# A nanobody interface on an Actinomycetes immunity protein

The binder covers a surface of strands, loops and a little helix, where acidic side chains and arginines lie among leucines and aromatic rings. This surface belongs to immunity protein 8 of a polymorphic toxin system from Actinomycetes. Every structure and binding effect described here is computed, not measured.

Target sequence: MRAALRETYSLDDDVEIDAYTPADPTNDGVRVRLMIGPADGPGEESFDVLVCTPAWLSDSVAEHGPQLGRHLLVVETLDLAGAVAFLREHVESLEAPDWHGLAAQLARVGHWEFEDYTP

Starting nanobody: EVQLLESGGGEVQPGGSLRLSCAASGFILRREWMSWYRQAPGKQREWVSVIFSGGSTFYAESVKGRFTISRDNAKNTLYLQMSSLRAEDTAVYYCAKEAPWGELLDRDNTTYWGQGTLVTVKP

Predicted complex (target, then binder):
Amino acid sequence: MRAALRETYSLDDDVEIDAYTPADPTNDGVRVRLMIGPADGPGEESFDVLVCTPAWLSDSVAEHGPQLGRHLLVVETLDLAGAVAFLREHVESLEAPDWHGLAAQLARVGHWEFEDYTP
Amino acid sequence: EVQLLESGGGEVQPGGSLRLSCAASGFILRREWMSWYRQAPGKQREWVSVIFSGGSTFYAESVKGRFTISRDNAKNTLYLQMSSLRAEDTAVYYCAKEAPWGELLDRDNTTYWGQGTLVTVKP
């Protein structure tokens, strides 16, 4: 079973991915929600990724202290459409026997919607 | 500006049914994780149900099989269909837009709440 990236949108504003323009492309961070489902079937679940630059991370850690670095895509400059293209290629290259196994791999990439709701 | 407006609360006999509504504005409801919570007198607010952006649903054990969360994306509205109501279901019910995930704490990570609607199940 392989994944398909069905939709992606920003969690931090209402601007579409293709229209996003950072004020400073070398110092920015944007949370995106990836809607991912089976390539050959219906349904979708969300996996959230923070796309950010090293300068943004440095500023965040300097201001707020140590952070666990889960579900990050670190890019040199914030080209959001380019970052989403990278995520699509990575996500759609994954394989597993079933959706549960595939979602477990995807949960290493992004914050899975069921991460905090599993028994 | 995010706004959530609950309605549909009222008094009901045990075993009765109510349908709660939550009209949302200032965001696209389909793109968010939406929940119902409730707060009984003298108790902490407790989670009731969630609908995720993909449409998957989860329920607290105390309401499973009796309550159904749903949405109308065209109307930007969340629902809670409550059936087989019991006295212990008496509470103020809140619609919530769940905070996005944000371990890097300098992001706005706010859950937005409605004002609530009272459900009273007669003893």

Numbering runs sequentially along each chain, without an antibody scheme. Each step alters the template, meaning the best design so far.

## CDR2 and its neighbouring loops

What happens with R30S and S53V, when binder R30 forms a salt bridge with target E7 and binder S53 rests against target M35? The pair is predicted to destabilize the complex greatly, and the template stays. No reliable binding pose emerges. The missing arginine or the branched valine could be responsible, but their effects cannot be separated.

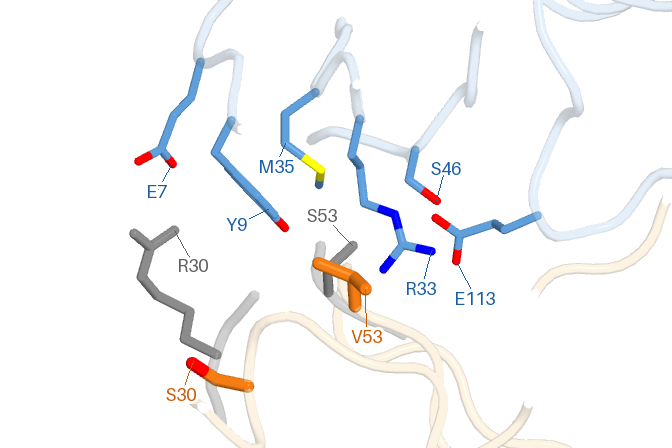
R30S and S53V near target E7, Y9 and M35, with old side chains gray, new ones orange and target residues blue. These views use one predicted model apiece and draw its polar contacts as dashes; a bond that most other predictions lack is treated as absent in the text.

Binder F58 lies against target F114 and Y117, so what does F58G do? It is predicted to boost binding and enters the template. G58 makes no lasting contact, while binder S56 gains a hydrogen bond to target E113 and binder R107 loses one to the backbone of target G29. Removing the ring may let CDR2 settle differently, though the contacts do not clearly explain the gain.

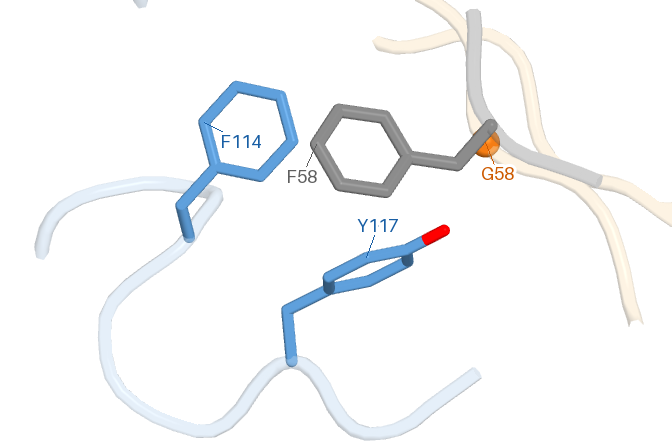
F58G beside target F114 and Y117.

How do F52R, S53G and G54Y fare together? Binder F52 contacts target E113, F114 and Y117, binder S53 meets target M35, and binder G54 grazes target M35 and E44. The result is a far poorer predicted binder, with no dependable pose, and is dropped. Lost aromatic packing, a looser backbone or added bulk at position 54 could each contribute.

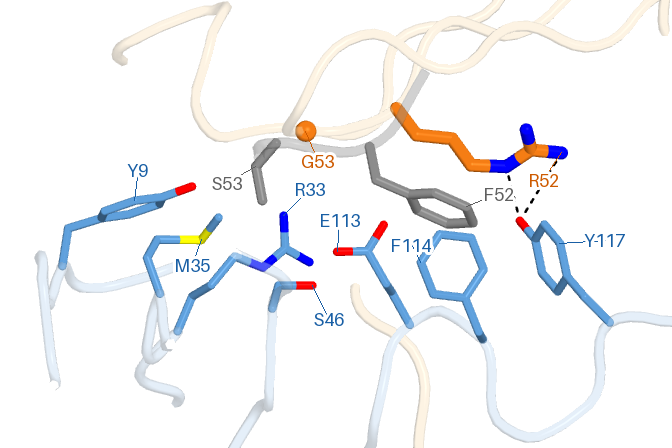
F52R and S53G near target M35, E113, F114 and Y117.

What if G54Y, at the fringe of target M35 and E44, comes with W33Y, replacing a ring that touches target R33 and E113 and hydrogen-bonds to target S46? This step is predicted to diminish binding sharply, so the template holds. The nanobody cannot be placed with confidence. Having appeared in two such losses, G54Y is a suspect, but neither step isolates it.

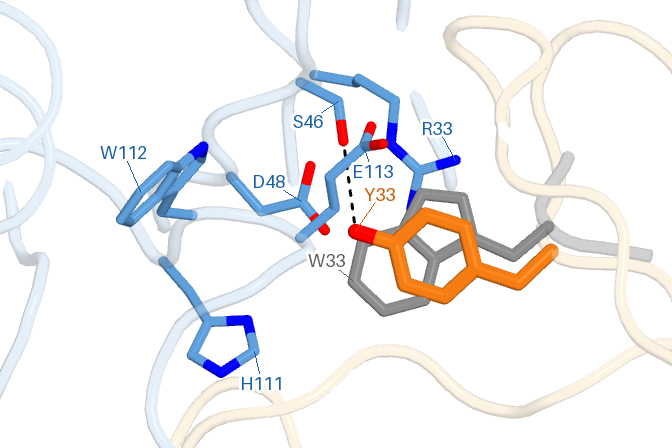
W33Y among target R33, S46 and E113.

What about G54R, Y59W and P100I? Binder G54 skims target M35 and E44, binder Y59 has no persistent contact, and binder P100 in CDR3 sits against target L11 and R31. Together they are predicted to destabilize the complex severely and are not kept. Without a trustworthy pose, crowding in CDR2 and loss of proline's stiffness in CDR3 remain guesses.

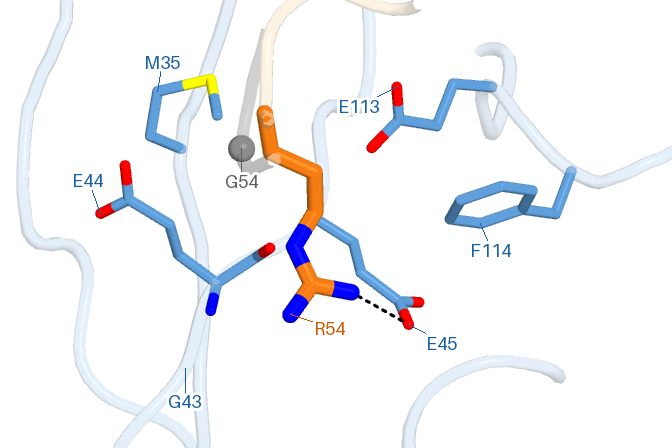
G54R near target M35, E44 and E113.

## CDR1 and CDR3

What follows from E32R, W33H and D108E? Binder E32 brushes target R33, binder W33 engages target R33, S46 and E113, and binder D108 only just reaches target L11 and R31. The trio yields a better predicted binder and becomes the template.

Binder R32 forms a salt bridge with target D14 and a hydrogen bond to the backbone of target D13. Binder H33 hydrogen-bonds to target R33 and S46, and binder E108 makes a backbone hydrogen bond with target R31. Binder I28 and R31 also pick up target D14, although some hydrogen bonds elsewhere disappear. A positive charge plausibly suits this acidic loop, but no single change can claim the gain.

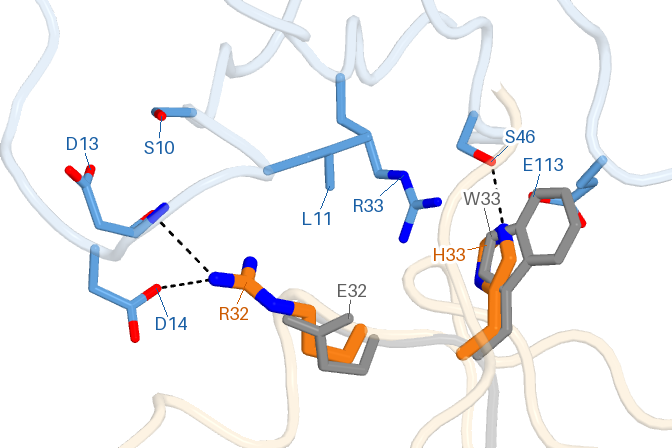
E32R and W33H near target D13, D14, R33 and S46.

Binder S53 now hydrogen-bonds to target R33 and touches target M35, while binder W101 spans target D48, R70, H71 and H111. Where do S53A and W101G lead? They are predicted to stabilize the complex, and both carry forward.

A53 retains the contact with target M35, and G101 hardly reaches the target. Binder E103 gains contact with target L68 and a salt bridge with target R70, and binder H33 meets target E113. Binder R32 loses its bond to target D13, and binder L105 leaves target W56. Glycine may free CDR3 to rearrange, though the alanine could matter too.

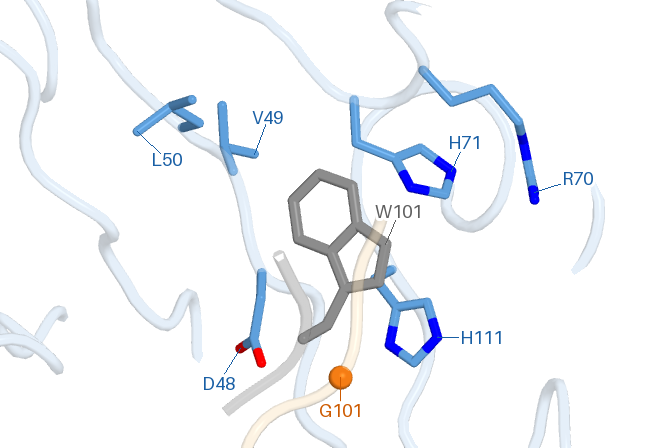
W101G beside target D48, R70, H71 and H111.

What does L104F do to a binder position that rests on target L50 and Q67? Predicted binding stays about level, and the template keeps leucine. The ring reaches target R31, D48, L50, H71 and H111, and binder G102 adds a backbone hydrogen bond to target H111. Either hydrophobic side chain seems adequate, so wider contact need not bring a benefit.

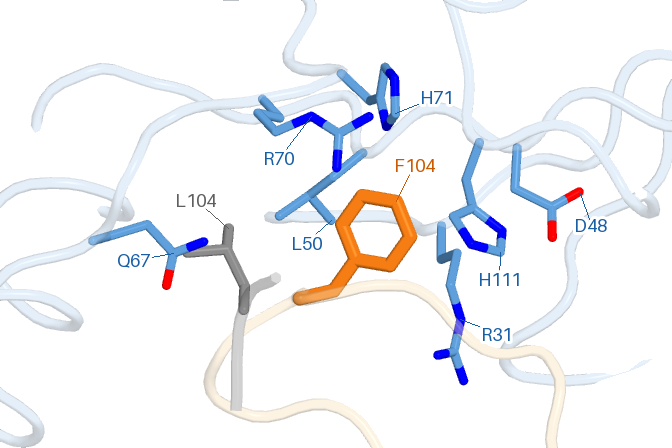
L104F among target R31, D48, L50, Q67 and H111.

Binder R107 lies against target D12 and forms a salt bridge with it, so what comes of R107D? The complex is predicted to be about as stable as before, and arginine stays. D107 has no regular partner, and the binder's R30 and L104 let go of target E7 and Q67, respectively. New backbone hydrogen bonds, from binder G102 to target H111 and binder L105 to target S60, may compensate.

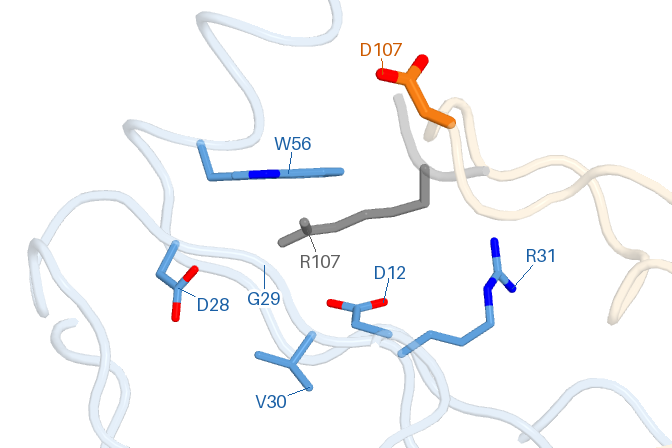
R107D near target D12, G29 and R31.

How does I28T fare, given that binder I28 both touches target D14 and makes a backbone hydrogen bond with it? It gives a comparable predicted binder and is not adopted. T28 keeps the hydrogen bond while other contacts shift, with binder R31 gaining a salt bridge to target E7. A backbone interaction presumably works with either side chain.

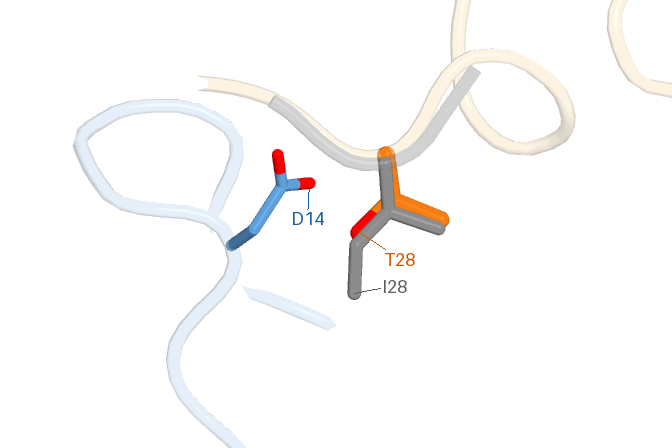
I28T beside target D14.

## Polar contacts and the CDR2 turn

What is the effect of R32Y, G54H and N109D? Binder R32 touches target L11 and pairs with target D14. Binder G54 skirts target M35, E44 and E113, and binder N109 grazes target R31. The combination is predicted to diminish binding greatly and is set aside. No clear pose results, which might reflect the lost charge pair, bulk at position 54 or the added acid.

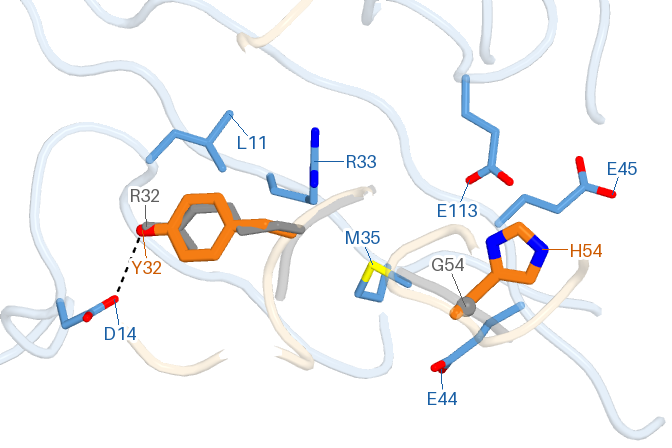
R32Y and G54H near target L11, D14, M35 and E44.

And H33E, G54K and D106K? Binder H33 engages target R33, S46 and E113, binder G54 has the same faint contacts, and binder D106 leans on target H64. This is a much poorer predicted binder, and the template stands. With no reliable pose the cause is uncertain, but repulsion between binder E33 and target E113 is plausible, as is another cost of replacing glycine.

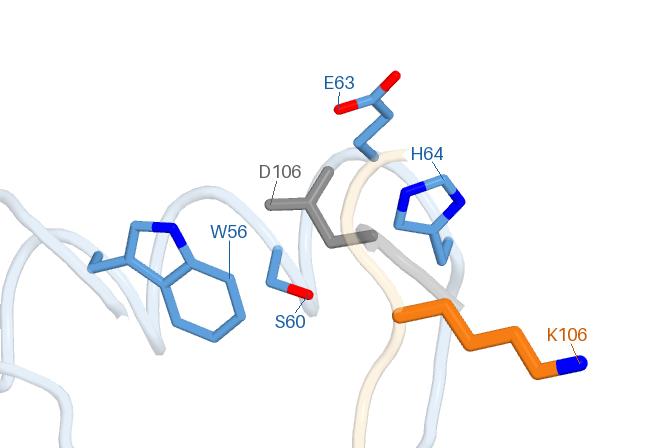
D106K near target S60, E63 and H64.

Binder E108 makes a backbone hydrogen bond with target R31, so what happens when E108Q removes its charge? Predicted binding hardly moves, and glutamate remains. Q108 instead touches target D12 and hydrogen-bonds to its backbone. One polar contact appears to substitute for another.

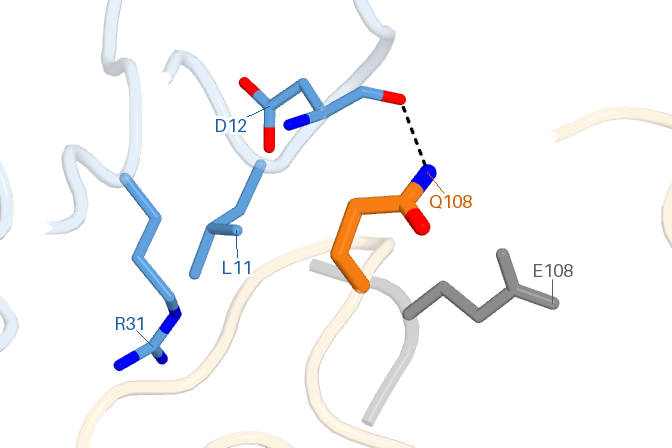
E108Q near target L11, D12 and R31.

What about R31Q? Binder R31 rests on target Y9, forms salt bridges with target D14 and E16, and has a backbone hydrogen bond with target R33. The change is predicted to destabilize the complex strongly and is discarded. Q31 keeps the contacts with target Y9 and R33 but loses the salt bridges, and binder I28 loses its bond to target D14. Binder R30 newly pairs with target E44, apparently without making up the loss. The positive charge at position 31 therefore seems important.

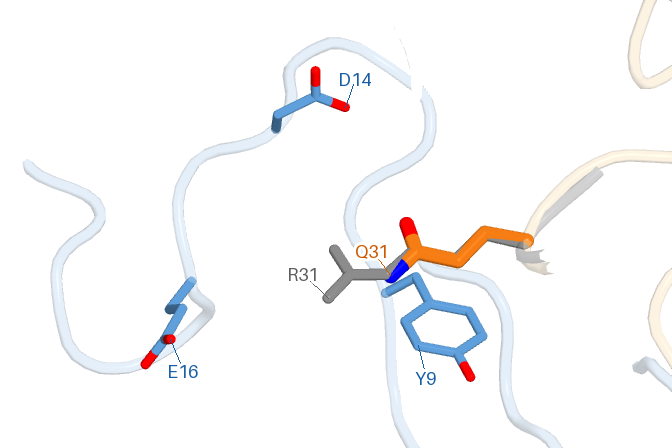
R31Q beside target Y9, D14 and E16.

What does G54Y do alone, where the binder's glycine only brushes target M35, E44 and E113? It is predicted to diminish binding drastically, leaving no credible pose, and glycine stays. The turn may need glycine's unusual backbone angles or lack room for a large side chain. Either would fit the tyrosine, arginine, histidine and lysine variants, so the changes that accompanied them cannot be judged individually.

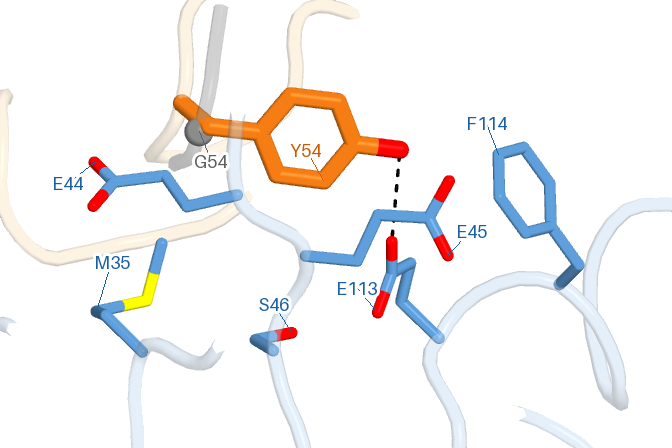
G54Y near target M35, E44 and E113.

## The whole interface

The best design carries E32R, W33H, S53A, F58G, W101G and D108E, and is a far better predicted binder than the start.

Final sequence: EVQLLESGGGEVQPGGSLRLSCAASGFILRRRHMSWYRQAPGKQREWVSVIFAGGSTGYAESVKGRFTISRDNAKNTLYLQMSSLRAEDTAVYYCAKEAPGGELLDRENTTYWGQGTLVTVKP

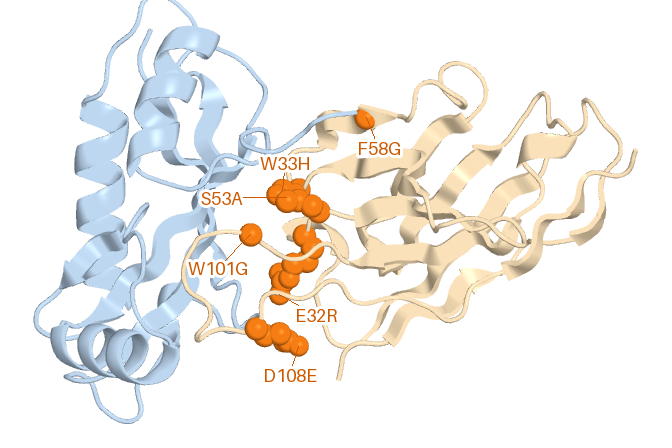
The final complex, with the target pale blue, the binder pale orange and side chains that differ from the start as orange spheres.

The predictions favor a positively charged CDR1 facing target E7, D14 and E16. The evidence is strongest for arginine at binder position 31, while that for R30, R32 and the hydrogen-bonding H33 comes from combined changes.

In CDR2 they favor glycine at 54 and 58, and the best design has a small alanine at 53 against target M35. Binder F52 and framework W47 supply aromatic packing around target Y117, though neither is tested alone.

CDR3 looks more tolerant. Binder P100 meets target L11, binder E103 pairs with target R70, and leucine or phenylalanine at 104 covers target L50. The charges at binder 107 and 108 each seem dispensable, as does a large ring at 101. Above all, the predictions argue against a bulky residue at binder position 54 and against removing the charge of binder R31.